Our target is methylated-DNA--protein-cysteine methyltransferase, a DNA repair protein from Bacillales: MKKTYETKIGLVLIEANDEAIQAVTITDEPVDGPENEWMKKGYQQLSEYLEGKRQQFDLPLQPQGTAFQQKVWQALKEIPFGETRTYKEVATAIGNVNASRAVGNANNKNPILIIVPCHRVIGANGKLVGYGAGLPLKEQLLTLEGAK

We start from this 66-residue minibinder: HYTYEDLDNMSKEELIEFLEEMKEKAKNDDSEEVRSFRRAFRKHKENGGSREDYGDLAMEILVLAQ

Structure prediction before any mutation:
Amino acid sequence: MKKTYETKIGLVLIEANDEAIQAVTITDEPVDGPENEWMKKGYQQLSEYLEGKRQQFDLPLQPQGTAFQQKVWQALKEIPFGETRTYKEVATAIGNVNASRAVGNANNKNPILIIVPCHRVIGANGKLVGYGAGLPLKEQLLTLEGAK
Amino acid sequence: HYTYEDLDNMSKEELIEFLEEMKEKAKNDDSEEVRSFRRAFRKHKENGGSREDYGDLAMEILVLAQ
């Protein structure tokens, strides 16, 4: 199931199965598809976050990916609202300090934008480096959170 | 030993050969990480994966081998 929703950051595509959200992406192409409970809750919580009224998400998530990608995305969910981590810090958290570049690749392949907070990972010098949905959005989200 | 730079310089075909080598080296490894690698590699081969798809997977398995 997938449907697009209008938000403050533009048109957002939410995809879900019967049990969980599988993807949240930015798009310019409307999709009018079937909607379920998880997509409705996801849109509501995403709207609240973008309005500054929510800092944490309470949604079932099933991102598709390799075991390594799943480890990275799970580690991202542990980064609190308003905080950032370097790619090396995330690599350390998953048990492999040498994995920073592979972590960066997995971070950029995050299928559940914002809710899995890949925008909270930054370069070692504090620079915004790489973001699947574009650096302007990453900066906007970090500013919203008070992290940059 | 392969580095990230070595992988960056490989063609798609060279990456596939590297991944076949890593698959053979790990044939008796039953960890979830290696099982997931095998599934992803098979899926890319069946669906016509891009150079980027194989490159990402190569970096993941290189990390696991270290």

The site is the target's Ala67, Phe68, Gln69, Lys71, Arg101, Ala102, Asn105, Asn108 and Lys109, in helices, with Gly65, Thr66, Asn96, Asn98 and Ala99 in loops. Every structure and outcome here is a model prediction, and experiments might show something different. Each change is made to the binder, on top of the running best.

We begin with D56Y, in helix 4. The starting design has no reliable placement on the target, so we cannot say what Asp56 touches. The variant is predicted to gain affinity and becomes the running best. Tyr56 lies against the target's Asn105 and Lys109. Its ring probably gives their side chains a broad surface to rest on, which a short aspartate cannot offer.

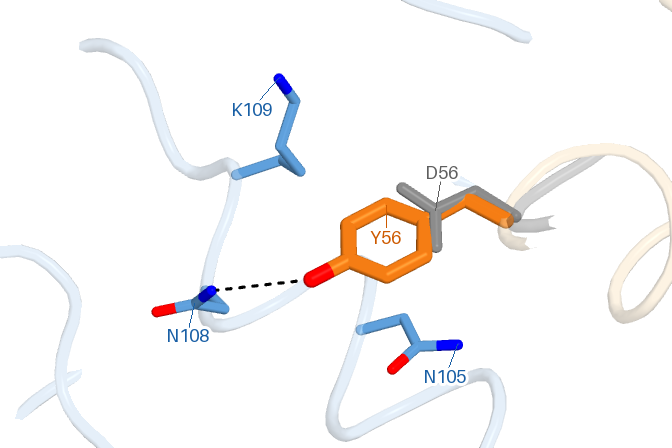
D56Y beside the target's Asn105, Asn108 and Lys109, with the old side chain gray, the new one orange and target residues blue. Throughout, dashed lines are the polar contacts of just the one model drawn; only those that persist from model to model count as bonds in the text.

Next comes D8Q, in helix 1, where Asp8 forms a salt bridge with the target's Arg101. In silico, affinity declines relative to the running best. The binder's placement becomes uncertain. Glutamine can hydrogen-bond but is neutral, so the likely loss is the charge pairing with arginine.

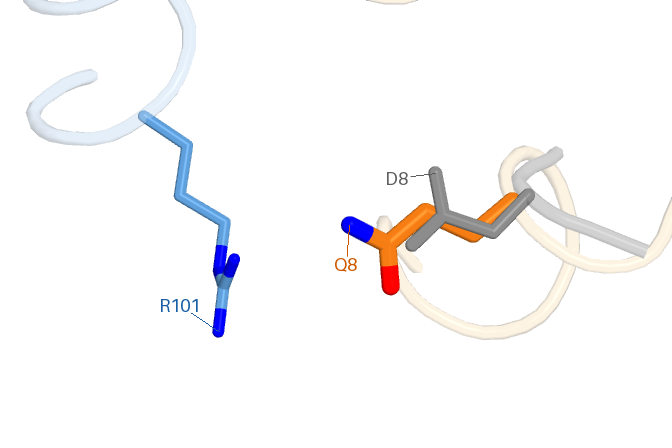
D8Q with the target's Arg101.

Now take Y56K, which replaces the ring lying against the target's Asn105 and Lys109. The predicted verdict is strongly destabilizing for binding. No dependable pose emerges. Lysine has no flat face, and it would bring a positive charge close to the target's Lys109, so both shape and charge may count against it.

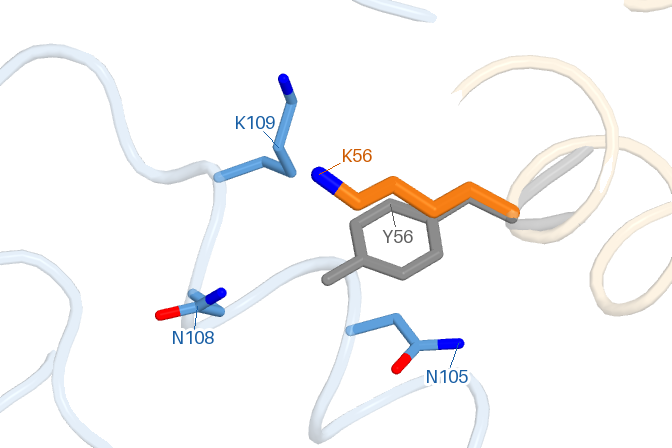
Y56K laid onto the earlier design's pose, with the target's Asn105, Asn108 and Lys109.

One turn along helix 4, we try E60Y. Glu60 hydrogen-bonds to the target's Thr66 and rests against Thr66 and Phe68. The modelled interaction suffers badly. The binder no longer settles into a clear position. A ring might seem a good neighbor for Phe68, but it probably cannot reproduce glutamate's hydrogen bond in the same space.

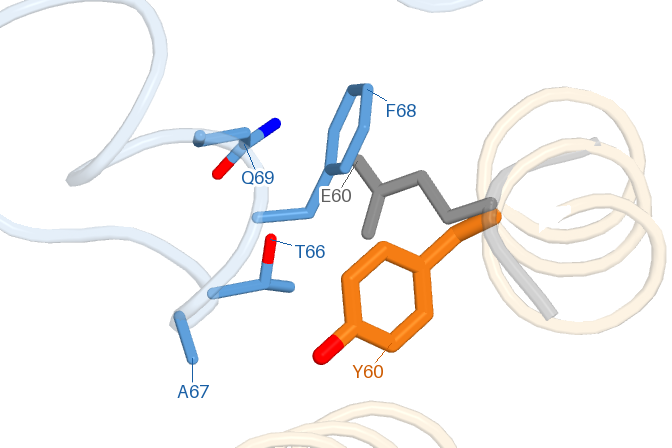
E60Y laid onto the earlier design's pose, with the target's Thr66, Ala67, Phe68 and Gln69.

What about E60D, which shortens that partner of the target's Thr66 and Phe68 by one carbon? This variant is expected to lose a great deal of affinity. Again we get no trustworthy pose. Since the charge is retained, the result suggests that reach matters: the carboxylate has to arrive at the right spot.

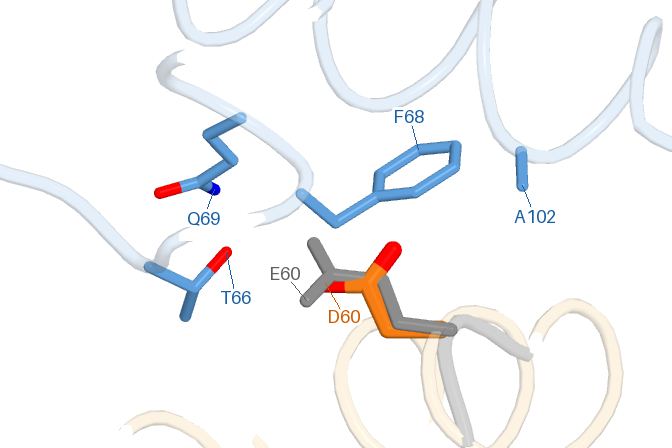
E60D laid onto the earlier design's pose, with the target's Thr66, Phe68, Gln69 and Ala102.

Then we have A40G+E60A. Ala40, in helix 3, just grazes the target's Thr66, the residue that Glu60 hydrogen-bonds to. Computed affinity falls far below the running best. The placement is unresolved. Alanine cannot make that hydrogen bond, and glycine may loosen helix 3, but we cannot divide the loss between them.

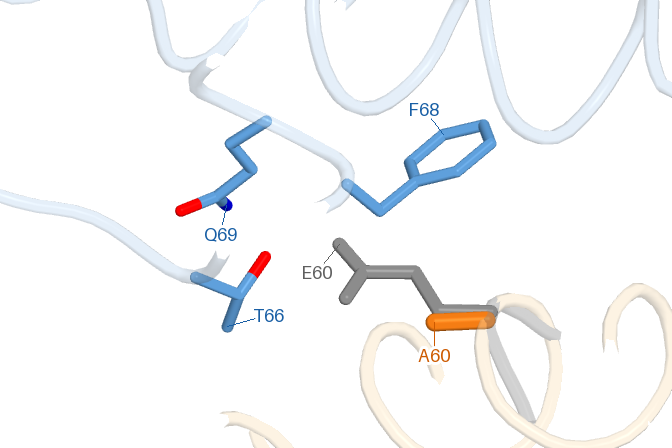
E60A laid onto the earlier design's pose, with the target's Thr66, Phe68 and Gln69.

With Y56W, we enlarge the ring that meets the target's Asn105 and Lys109. The prediction calls this destabilizing for binding. The pose is uncertain, although the setback is smaller than with lysine. Aromatic character alone seems insufficient, and tyrosine's size or its hydroxyl may be what fits here.

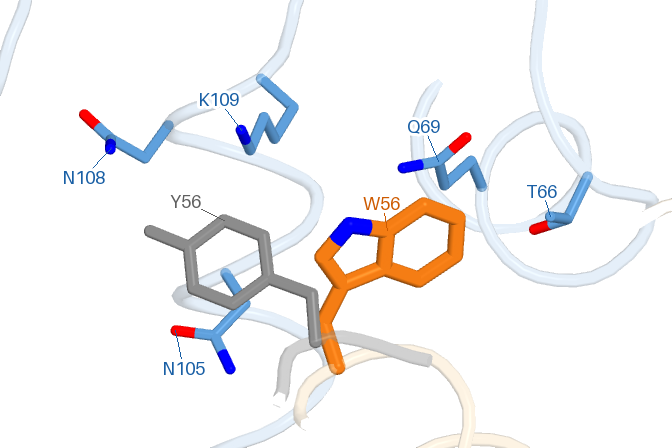
Y56W with the target's Thr66, Gln69, Asn105, Asn108 and Lys109.

Consider H1S+G55S. His1 is at the binder's tip and Gly55 in helix 4, and neither holds a steady contact with the target. The modelled interaction benefits, and we carry both changes forward. The serines make no lasting contact either, so the interface does not explain the gain. Replacing glycine might steady the helix next to Tyr56, but that change is not tested alone.

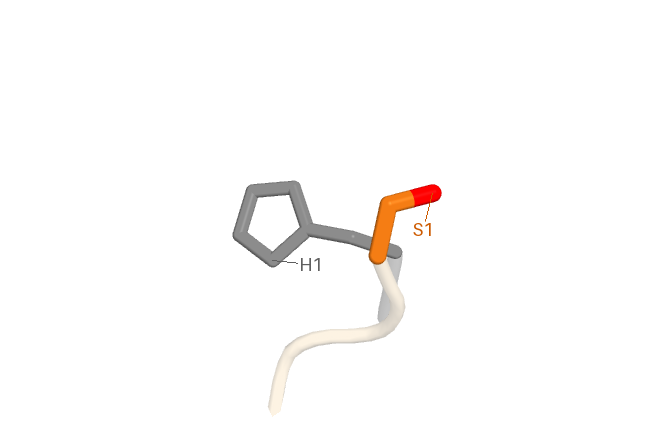
H1S, with no target residue close enough to be drawn.

Now we combine S11T+N28D+Y56D+E60Q. Ser11 and Asn28 sit in loops with no regular target partner, while Tyr56 meets the target's Asn105 and Lys109, and Glu60 its Thr66 and Phe68. The variant is predicted to lose much of its affinity.

Yet it does have a pose. Asp56 touches and hydrogen-bonds to Asn105, Gln60 keeps a hydrogen bond to Thr66 and contact with Phe68, and the loop residues still have no partner. The binder's Asp53 even gains a salt bridge to the target's Lys109, and its Val63 a backbone hydrogen bond to the target's Asn96. Perhaps these cannot make up for the lost ring and the lost charge at position 60, though no single change can be blamed. New polar contacts need not mean a better design.

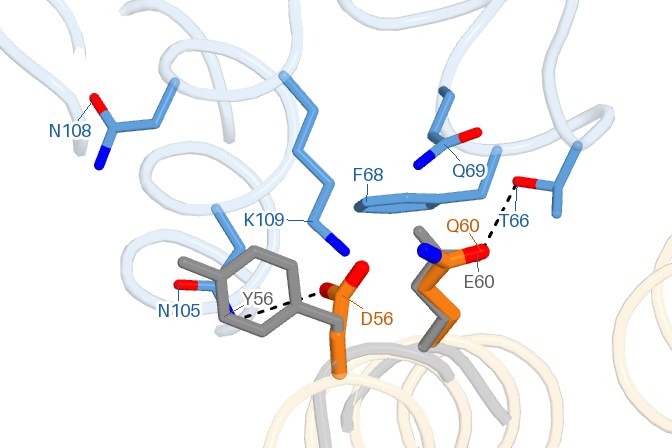
E60Q and Y56D with the target's Thr66, Phe68, Gln69, Asn105, Asn108 and Lys109.

In E32A+E60M, we replace Glu32, which brushes the target's Ala67 from helix 3, and Glu60, the partner of Thr66 and Phe68. In silico, affinity drops steeply from the running best. There is no clear pose. Methionine has the length but lacks the carboxylate, a plausible cause, although the change at position 32 may contribute.

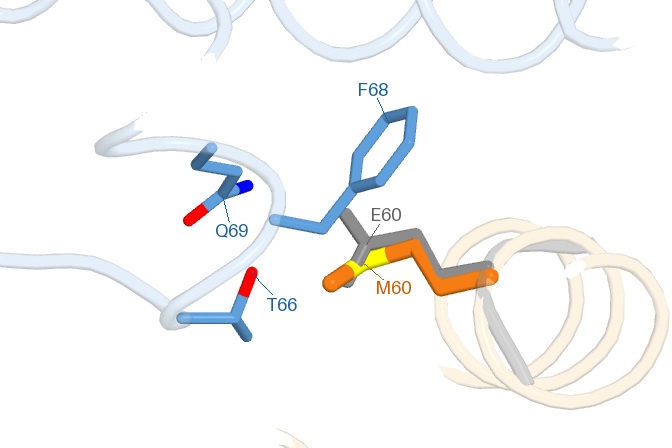
E60M laid onto the earlier design's pose, with the target's Thr66, Phe68 and Gln69.

A40L+E60N alters two neighbors of the target's Thr66, the lightly touching Ala40 and the hydrogen-bonded Glu60. The computed verdict is heavily destabilizing for binding. The binder's position is again in doubt. Asparagine is both shorter than glutamate and neutral, and leucine may crowd Thr66, so either could be responsible.

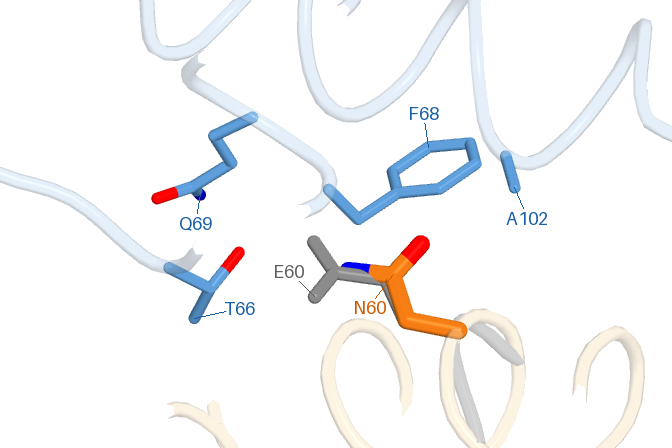
E60N laid onto the earlier design's pose, with the target's Thr66, Phe68, Gln69 and Ala102.

Back in helix 1, D8N puts an amide in place of the acid that pairs with the target's Arg101. The predicted interaction suffers severely. We cannot place the binder with confidence. Asparagine is nearly the shape of aspartate, so this result, together with glutamine's, points to the negative charge as what matters.

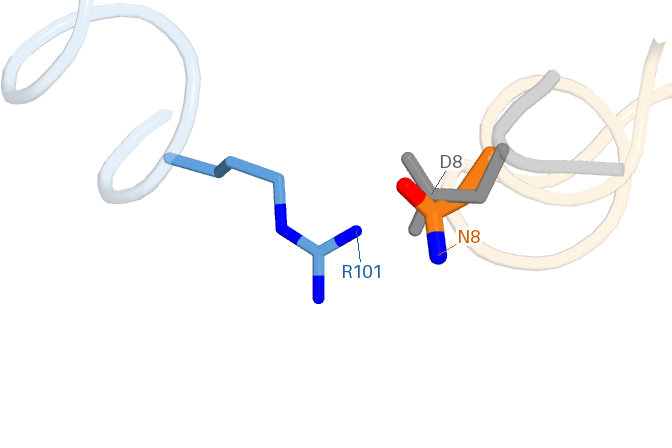
D8N with the target's Arg101.

Nearby is Y4M. Tyr4 leans on the target's Arg101 and hydrogen-bonds to the backbone of its Asn98. The variant is expected to gain affinity, and it becomes the running best. Met4 keeps the contact with Arg101 and gives up the hydrogen bond, which appears dispensable. A flexible chain may settle more easily along the arginine, though the contacts alone do not show why it wins.

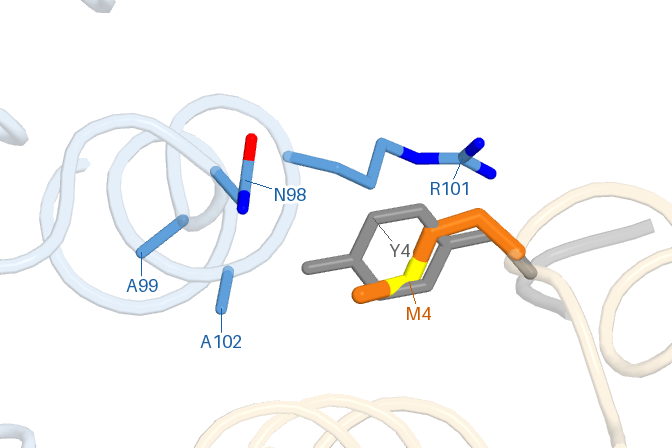
Y4M with the target's Asn98, Ala99, Arg101 and Ala102.

We turn to E52Q, in helix 4, where Glu52 has no persistent contact with the target. Computed affinity improves over the running best, so we keep the change. Gln52 has no such contact either, which leaves the gain unexplained at the interface. Removing a charge may affect the binder's own helix.

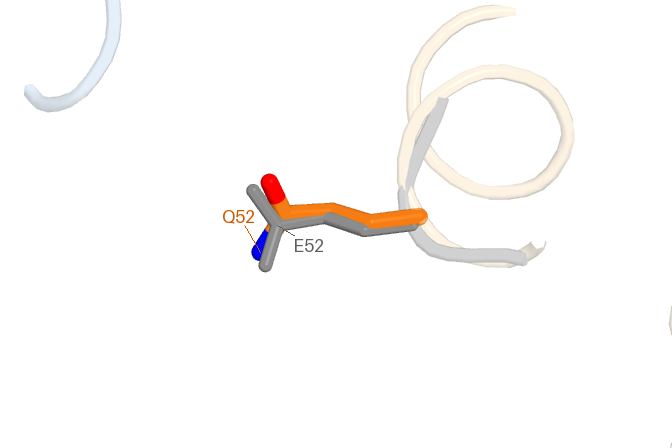
E52Q, with no target residue close enough to be drawn.

Now look at E21M+E33D+R42E+L64I. Glu33, in helix 3, forms a salt bridge with the target's Lys71. Glu21 in helix 2, Arg42 in helix 3 and Leu64 in helix 4 have no steady target partners. The prediction is stabilizing for binding, and all four go forward. Asp33 preserves the salt bridge, Ile64 lightly touches the target's Phe68, and the binder's Val63 now rests on that ring too. Met21 and Glu42 remain without partners. Better nonpolar cover for Phe68 may help, but we cannot credit any one change.

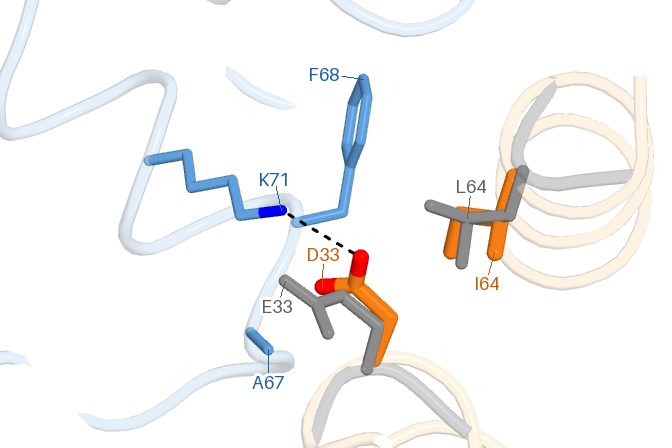
E33D and L64I with the target's Ala67, Phe68 and Lys71.

On this background we revisit E60Y, with Glu60 still hydrogen-bonded to the target's Thr66 and lying against Thr66 and Phe68. The modelled interaction suffers greatly, and the running best stands. Once more there is no reliable pose, suggesting that the gains elsewhere have not relieved the need for glutamate.

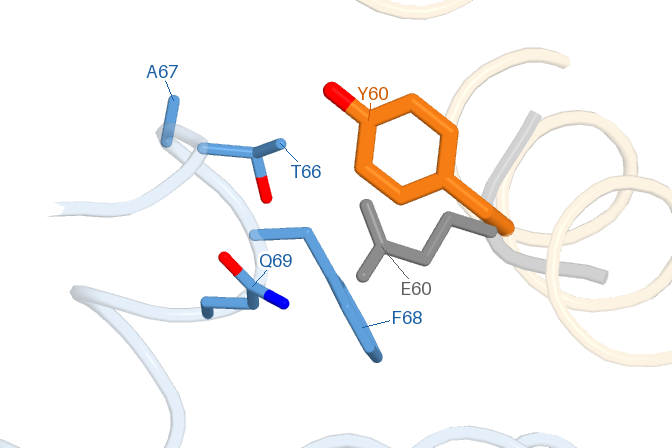
E60Y laid onto the earlier design's pose, with the target's Thr66, Ala67, Phe68 and Gln69.

Our overall best therefore carries H1S+Y4M+E21M+E33D+R42E+E52Q+G55S+D56Y+L64I. It is predicted to bind far better than the start, with a confidently modelled interface.

Here is its sequence: SYTMEDLDNMSKEELIEFLEMMKEKAKNDDSEDVRSFRRAFEKHKENGGSRQDYSYLAMEILVIAQ

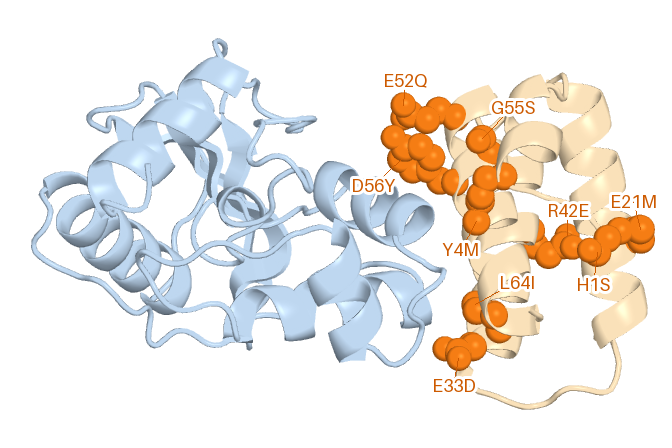
The whole final complex, with the target pale blue, the binder pale orange and side chains that differ from the start as orange spheres.

So what does this target want? The predictions favor glutamate at binder position 60, reaching the target's Thr66 and lying against Phe68. They favor tyrosine at 56, against the target's Asn105 and Lys109 and, in the final model, hydrogen-bonded to Asn108. They also favor acids facing the target's positive charges, with Asp8 opposite Arg101 and Asp33 opposite Lys71, where glutamate makes the bridge too.

Around these, the binder's Met4 and Met59 give Arg101 nonpolar company. Its Val63 covers the target's Phe68 and Ala99 and makes a backbone hydrogen bond to Asn96, while its Ser36 sits against Thr66 and Ala67 and hydrogen-bonds to the latter's backbone. Positions 36, 59 and 63 are never varied, so their preferences remain open.

The predictions argue against neutral amides at position 8, against lysine or tryptophan at 56, and above all against replacing Glu60, since every design that does so fares far worse.